Engineer: The target is a GNAT family N-acetyltransferase from Listeria: MLKKVDTKYFPLILTSLLSSATFHPLKALELYNNNNSCTLYTTPENNGLIGVRMSRNYCEILHIAVSPSFQERGIASLMIQQIINLNSSIEIIIVETDSEAVIFYEKFGFRSIKLPSKYPNVTRFFCVYNLKNT

The starting design is a minibinder of 74 residues: MTDKEKLEKVVKKMRELKGNPKKFIEFLLKIFKDDEEMYKFLKDLKKDFEGDDENAKELLRFFIKAMEKQLEEE

Predicted complex (target, then binder):
């Protein structure tokens, strides 16, 4: 299933995935290296990446990516489900995302709230998945 | 009021009401009165917060962080 990524000795095979999940891959690695609450996972096939921050009953999705040739096969949904299975304490999942990805999260069952934006051409959403009400 | 003006007021008020989350939620309800989905979200959050729901406290924290991020730039 999901396997933890050693972000101190980061595998080069995952570089492209990490760069697709963030504009600041080195800062992302520092985050995972410096915070015990933050963990980066990959799929056994190295075709998906999910990074999370755990806080008591909360899981924040920090990064998520699927290799382009493996997209639309349910890998992102499977990764989120695996995070839930690995962490029985999760009651709420949080993610902030864009207008493209918000559709995926809504289909998964997240409630989405459009955030006010500084610039009219930028749209971000605050998404919440409540496991206690499922 | 524009989205930018709302964000600026929220960030400023957050600094004033640091440590008083009940008053901050009431402020947010005023600012977002004209945003039906946001208003409903904030009313639900207020209700859970008044019930001492620990999830509501953390949800408020994440929401504030998301609002701050929208105004900040690198």
């Amino acid at each position: 299933m999901l396997k933890k990524v050693d972000t101190k000795y980061f595998p080069l095979i995952l570089t492209s995935l990490l760069s697709s999940a963030t504009f600041h891959p080195l800062k992302a690695l520092e985050l995972y290296n410096n915070n015990n609450s933050c963990t980066l996972y990959t799929t056994p096939e190295n075709n998906g990446l999910i990074g999370v921050r755990m806080s008591r009953n909360y899981c924040e999705i920090l990064h998520i990516a699927v290799s382009p040739s493996f997209q639309e096969r349910g890998i992102a949904s499977l990764m989120i489900q695996q995070i839930i299975n690995l962490n029985s304490s999760i009651e709420i999942i949080i993610v902030e995302t864009d207008s493209e990805a918000v559709i995926f999260y809504e289909k998964f069952g997240f409630r989405s709230i459009k955030l006010p934006s500084k610039y009219p051409n930028v749209t971000r959403f605050f998404c919440v998945y409540n496991l206690k009400n499922t | 009021m524009t989205d930018k003006e709302k964000l600026e007021k929220v960030v400023k008020k957050m600094r004033e009401l640091k440590g008083n989350p009940k008053k901050f939620i009431e402020f947010l309800l005023k600012i977002f009165k004209d945003d039906e989905e946001m208003y409903k979200f904030l009313k639900d959050l207020k209700k859970d917060f008044e019930g001492d729901d620990e999830n509501a406290k953390e949800l408020l924290r994440f929401f504030i962080k998301a609002m701050e991020k929208q105004l900040e730039e690198e």

Where do they meet?

Analyst: Binder helices 3 and 4 cover target strands bearing Tyr58, Ile92, Ile94, Ile113, Phe126 and Val128, a largely hydrophobic surface flanked by Glu60, Glu96 and Arg111. Binder helix 1 meets the target loop around Pro116, Ser117 and Lys118. All structures and shifts in binding here are predictions, not measurements. Each mutant is compared with the template, the best design so far.

Engineer: What does lysine 4 to tyrosine do in helix 1?

Analyst: It scores level with the template, so lysine stays. Either side chain rests against target Lys118, and removing a positive charge beside that residue brings no evident benefit.

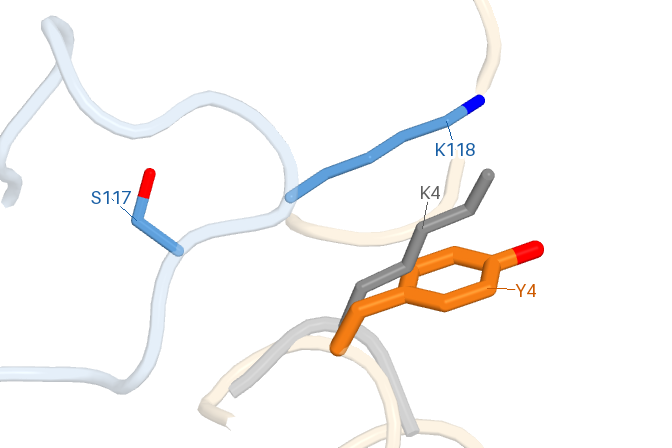
Lysine 4 to tyrosine, with the old side chain gray, the new one orange, and target Ser117 and Lys118 blue. In every panel, a dashed line is a polar contact in that particular model; the text goes by what most predictions agree on, which may be fewer bonds.

Engineer: And leucine 7 to aspartate with glutamine 70 to tyrosine?

Analyst: That mutant scores far below the template. In helix 1, position 7 keeps target Pro116 but loses Ser117, and binder Asp3 lets go of both. In helix 4, Tyr70 gives up glutamine's hydrogen bond to target Glu96 and bonds to the loop at Pro116 and Lys118. A charge against proline or a bulky ring beside the loop could be responsible, but the two effects cannot be separated.

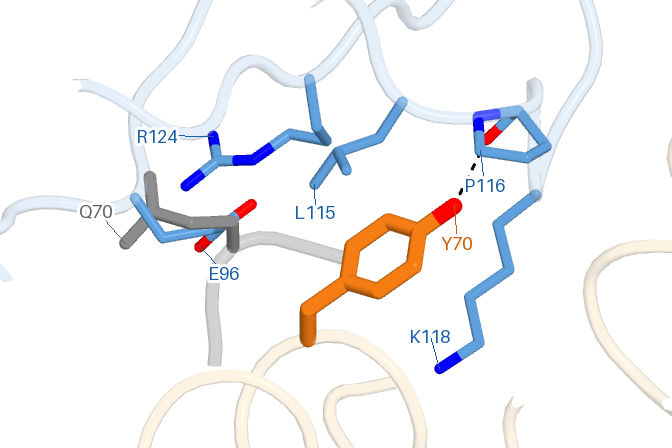
Glutamine 70 to tyrosine near target Glu96, Pro116 and Lys118, with the old binder laid onto the new pose.

Engineer: How about glutamate 37 to asparagine in helix 3?

Analyst: It scores above the template and takes its place. Glutamate only grazes target Arg111 and Ile113, whereas asparagine hydrogen bonds to the backbone of Ser112. The shorter, neutral amide seems well placed for that strand. Binder Lys40 also no longer sits near the like charge of target Arg111, which may help.

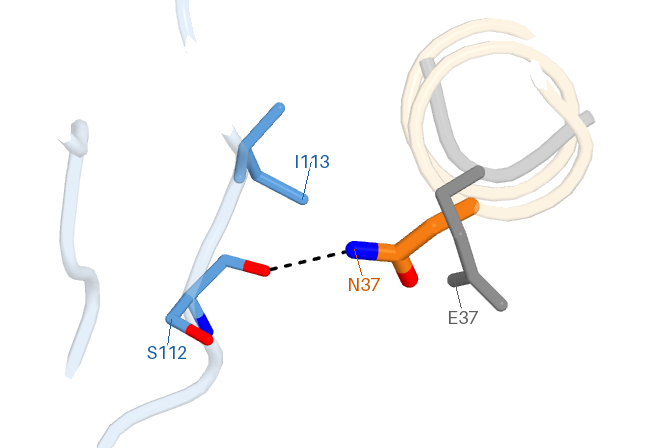
Glutamate 37 to asparagine beside target Ser112 and Ile113.

Engineer: What comes of lysine 4 to alanine plus leucine 7 to serine?

Analyst: The pair scores about even with the template and is not kept. Position 4 hardly reaches the target either way. Ser7 trades leucine's packing along the target loop for a hydrogen bond to the Ser117 backbone. Binder Asp3 gains a salt bridge to target Lys114, while binder Gln70 loses its bond to target Glu96, so gains and losses may cancel.

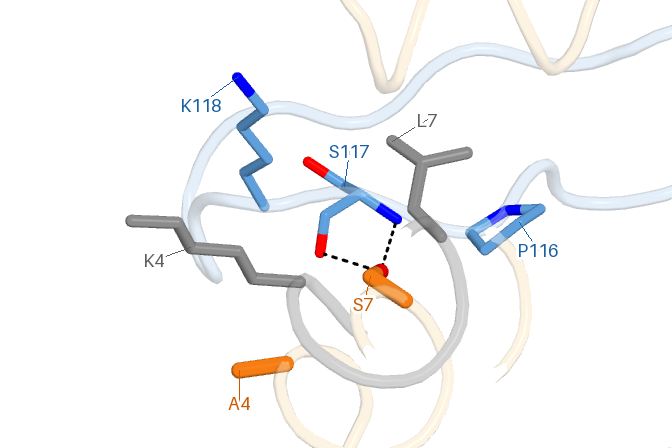
Leucine 7 to serine and lysine 4 to alanine by target Pro116, Ser117 and Lys118.

Engineer: Aspartate 3 to glutamate, in the same helix?

Analyst: There is no real difference, and aspartate stays. The longer side chain keeps target Pro116, reaches Lys114 for a salt bridge and hydrogen bonds to Ser117. These additions bring no predicted reward, perhaps because water competes for such polar groups.

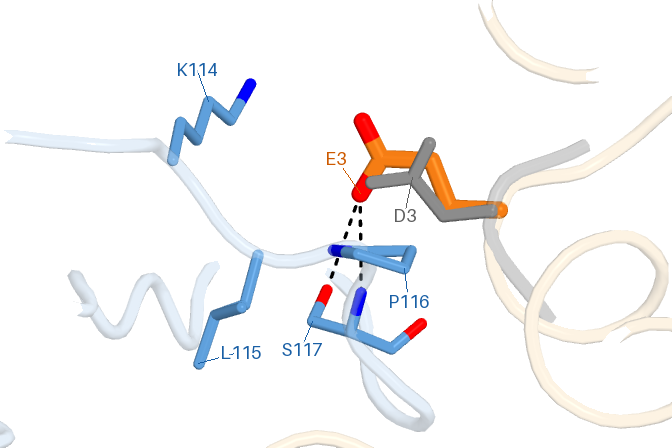
Aspartate 3 to glutamate with target Lys114, Pro116 and Ser117.

Engineer: What about phenylalanine 62 to asparagine in helix 4?

Analyst: This mutant ties with the template, which stands. Asparagine loses the ring's contact with target Glu60 but still meets Tyr58, Ile94 and Phe126. A new hydrogen bond to Tyr58 may make up for the smaller surface.

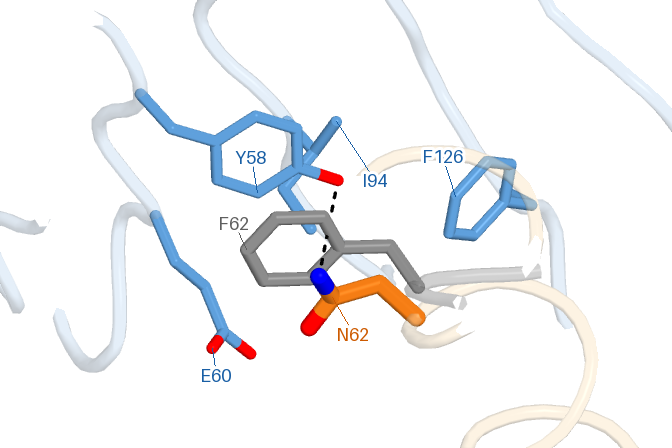
Phenylalanine 62 to asparagine among target Tyr58, Glu60, Ile94 and Phe126.

Engineer: And phenylalanine 62 to tryptophan with alanine 66 to phenylalanine?

Analyst: They score on a par with the template, so neither carries forward. Trp62 touches the same target residues as the old ring, and position 66 extends from target Phe126 to Ile94 and Glu96. This helix face apparently accommodates extra bulk without profiting from it.

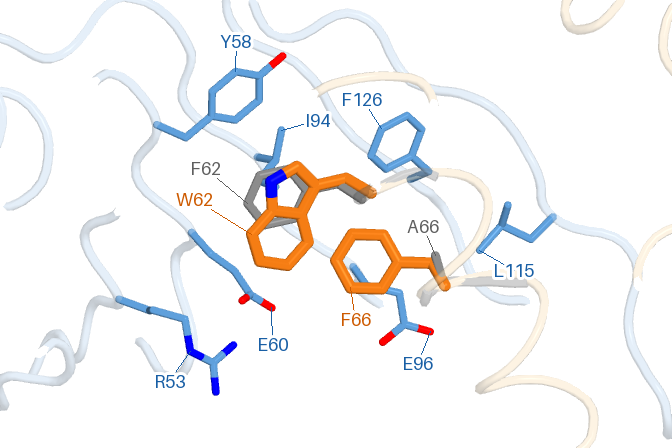
Phenylalanine 62 to tryptophan and alanine 66 to phenylalanine over target Tyr58, Ile94, Glu96 and Phe126.

Engineer: How does leucine 71 to tyrosine fare, late in helix 4?

Analyst: It scores much the same, and leucine remains. Both residues hydrogen bond to target Lys118 through their own backbone, which probably makes the side chain unimportant.

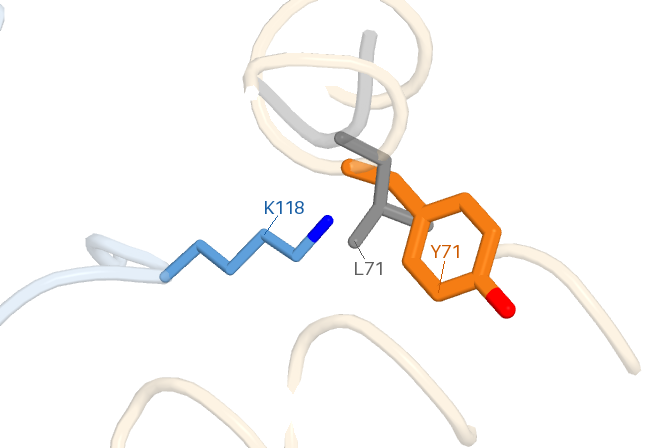
Leucine 71 to tyrosine next to target Lys118.

Engineer: Glutamate 74 to aspartate, in the binder's tail?

Analyst: The result is level, leaving the template alone. Either acid merely brushes target Tyr119, so shortening it has little to disturb.

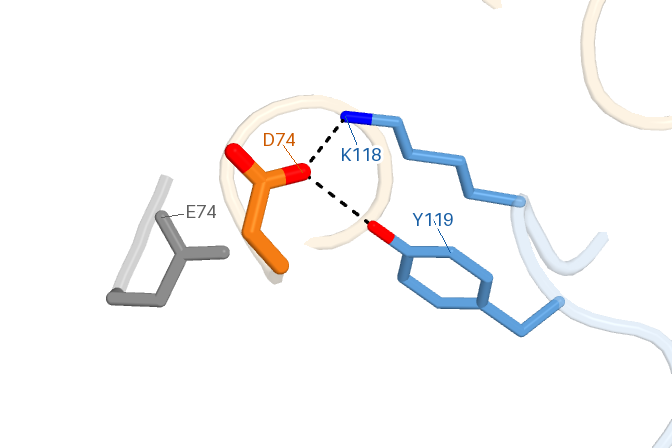
Glutamate 74 to aspartate near target Lys118 and Tyr119, with the old binder overlaid on the new pose.

Engineer: And glutamate 54 to aspartate in helix 4?

Analyst: That matches the template and is set aside. Glutamate's contact with target Arg56 is marginal, and aspartate has no lasting partner, so little seems to rest on this position.

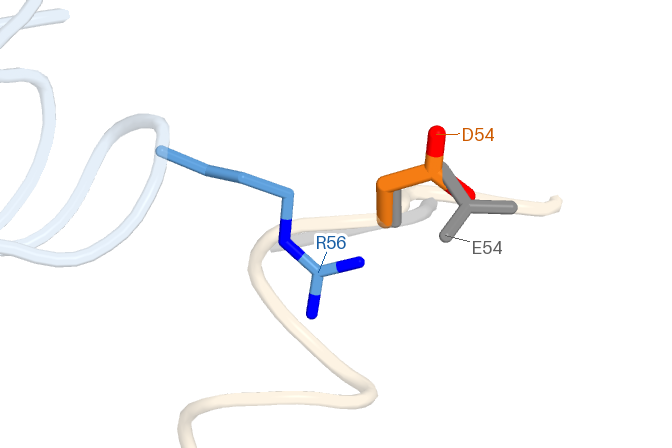
Glutamate 54 to aspartate with target Arg56.

Engineer: What happens with phenylalanine 41 to valine in helix 3?

Analyst: It scores far below the template. The ring spans target Arg111, Ile113 and Phe126, while valine keeps Arg111 and Ile113 but falls short of Phe126. Binder Ala66 also shifts from target Phe126 to Leu115. The likely cost is aromatic packing in the middle of the interface, which a small branched side chain cannot supply.

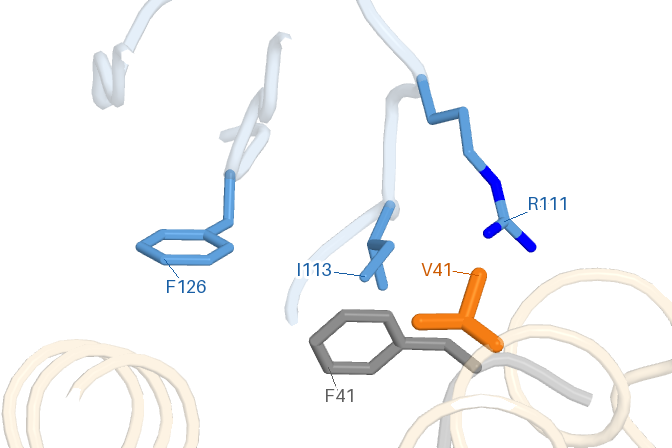
Phenylalanine 41 to valine facing target Arg111, Ile113 and Phe126.

Engineer: Asparagine 55 to glycine, early in helix 4?

Analyst: The mutant scores below the template. Asparagine hydrogen bonds to target Glu91 and lies against Ile92, whereas glycine offers only a backbone bond to Tyr58. Binder Asn37 loses its bond to target Ser112 too. New contacts elsewhere apparently fail to compensate, and glycine's flexibility may also loosen the helix.

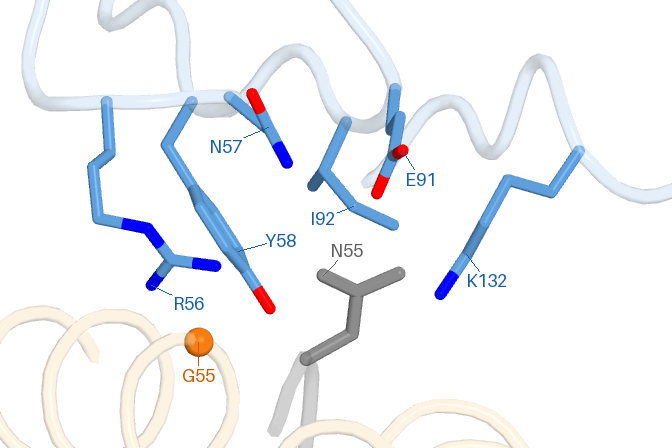
Asparagine 55 to glycine near target Tyr58, Glu91 and Ile92.

Engineer: What about leucine 59 to isoleucine, a turn along?

Analyst: It scores above the template and is carried forward with Asn37. Isoleucine retains leucine's contacts with target Phe126 and Val128 and adds Ile92, although binder Ala66 slips off target Phe126. The side chains are equal in size, so branching nearer the backbone seems to fit this hydrophobic patch better.

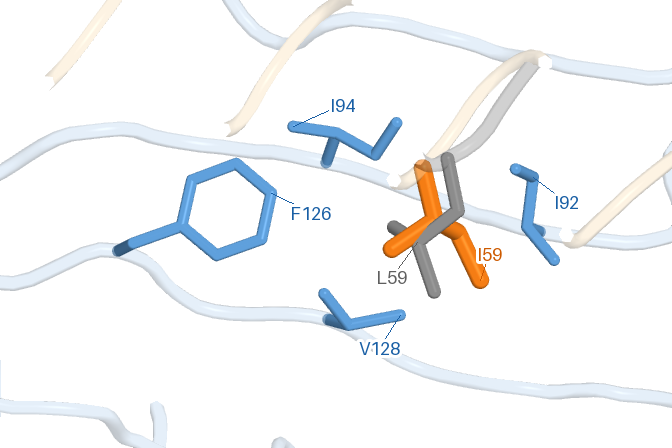
Leucine 59 to isoleucine against target Ile92, Phe126 and Val128.

Engineer: And aspartate 3 to glutamate together with glutamate 58 to leucine?

Analyst: They score level with the new template, which stays. Glu3 again bridges to target Lys114. In helix 4, Leu58 keeps target Tyr58 and adds Ile92, but binder Arg61 loses its hydrogen bond to that tyrosine, possibly offsetting the added packing.

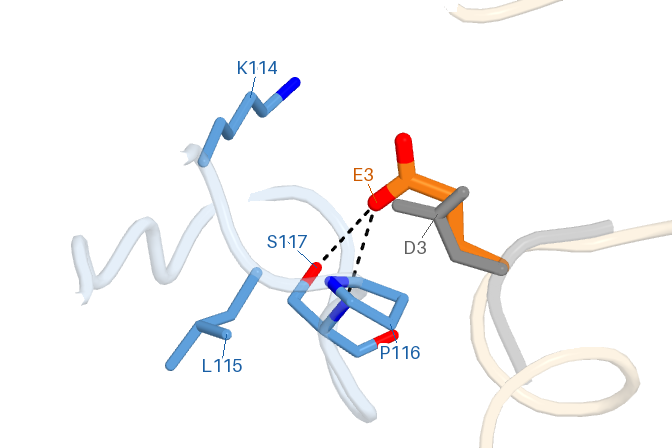
Aspartate 3 to glutamate alongside target Lys114, Pro116 and Ser117.

Engineer: How does lysine 4 to tyrosine do on this template?

Analyst: Once more it is a draw, and lysine is retained. Tyrosine simply takes over the packing against target Lys118, as it does in the starting design.

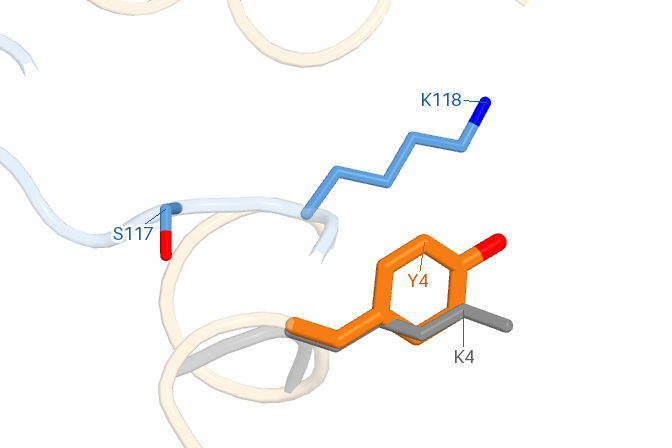
Lysine 4 to tyrosine beside target Ser117 and Lys118.

Engineer: Phenylalanine 41 to tyrosine?

Analyst: This one scores below the template. Like valine, tyrosine holds target Arg111 and Ile113 but loses Phe126. Binder Asn37 also parts from target Ser112, and binder Gln70 from target Leu115. The hydroxyl may be unwelcome in hydrophobic surroundings and displace the ring, so being aromatic does not appear sufficient.

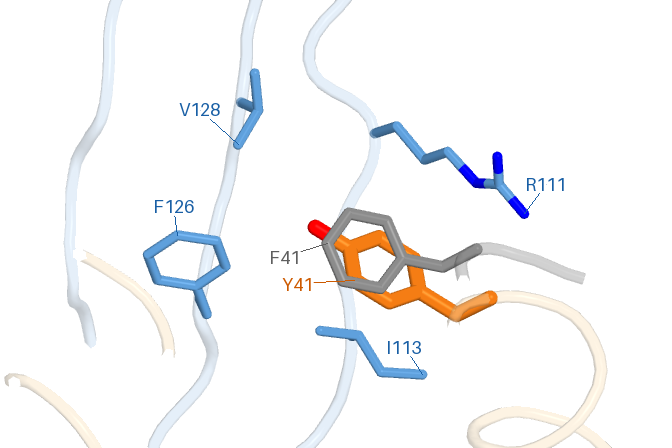
Phenylalanine 41 to tyrosine among target Arg111, Ile113, Phe126 and Val128.

Engineer: What of asparagine 55 to threonine with lysine 69 to arginine, both in helix 4?

Analyst: Together they score below the template. Thr55 bonds to target Arg56 and Asn57 but abandons Glu91 and Ile92, while Arg69 preserves lysine's salt bridge to target Glu96. Helix 1 also loses some packing on the target loop. Since glycine at 55 forfeits Glu91 and Ile92 as well, that position is the likelier cause, though neither change is isolated.

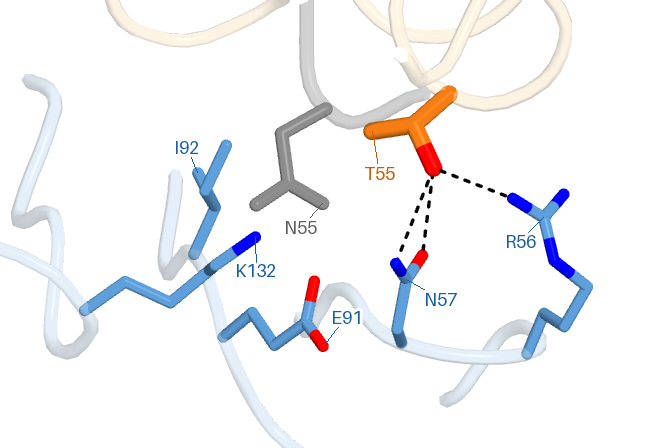
Asparagine 55 to threonine near target Arg56, Asn57, Glu91 and Ile92.

Engineer: And lysine 69 to arginine with glutamate 73 to methionine?

Analyst: This mutant scores above the template, and both changes are kept. In the binder's tail, Glu73 scarcely reaches target Lys118, whereas Met73 bonds to it through the backbone and settles against target Tyr119 and Val122. Arg69 maintains the bridge to target Glu96. A flexible nonpolar side chain finding new surface is a plausible explanation, but arginine may contribute.

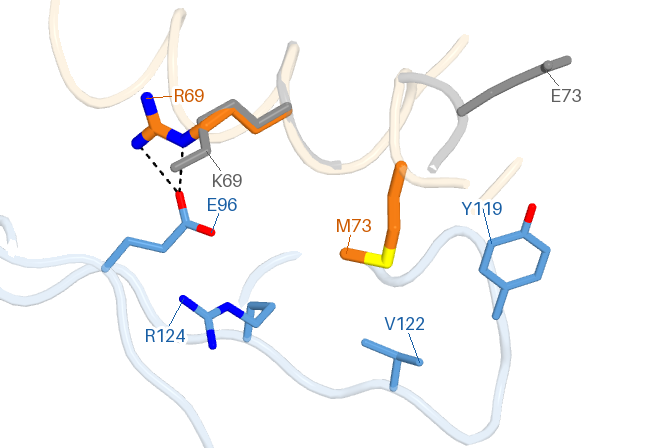
Glutamate 73 to methionine and lysine 69 to arginine with target Glu96, Tyr119 and Val122, the old binder laid onto the new pose.

Engineer: Which design is best overall?

Analyst: The one combining Asn37, Ile59, Arg69 and Met73: MTDKEKLEKVVKKMRELKGNPKKFIEFLLKIFKDDENMYKFLKDLKKDFEGDDENAKEILRFFIKAMERQLEME

It scores far above the starting design, and its interface is predicted with confidence.

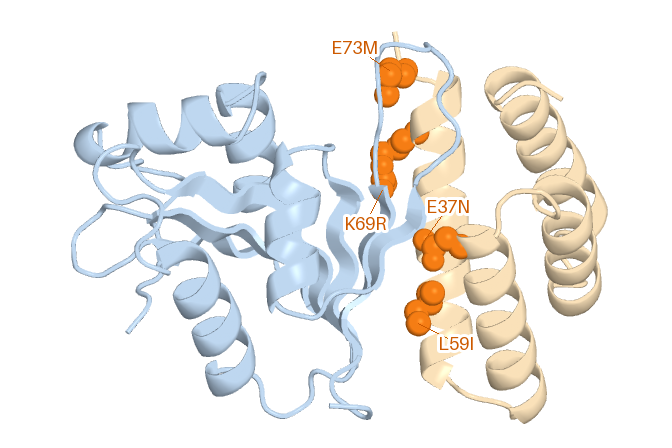
The whole final complex, with the target pale blue, the binder pale orange and side chains that differ from the start as orange spheres.

Engineer: So what does this target want from a binder?

Analyst: The predictions favor a closely fitted hydrophobic centre, with phenylalanine at binder position 41 reaching target Phe126 and isoleucine at 59 covering target Ile92, Phe126 and Val128. Around it they favor asparagine at 37 for the target's Ser112 backbone, and asparagine at 55 for its Glu91 and Ile92. Arginine at 69, facing target Glu96, and methionine at 73, on target Tyr119 and Val122, are favored as a pair.

They argue against valine or tyrosine at 41, glycine at 55 and probably threonine there, and aspartate at 7 combined with tyrosine at 70. The changes at binder positions 3, 4, 54, 58, 62, 66, 71 and 74 leave predicted binding about the same, even where they add bulk or contacts.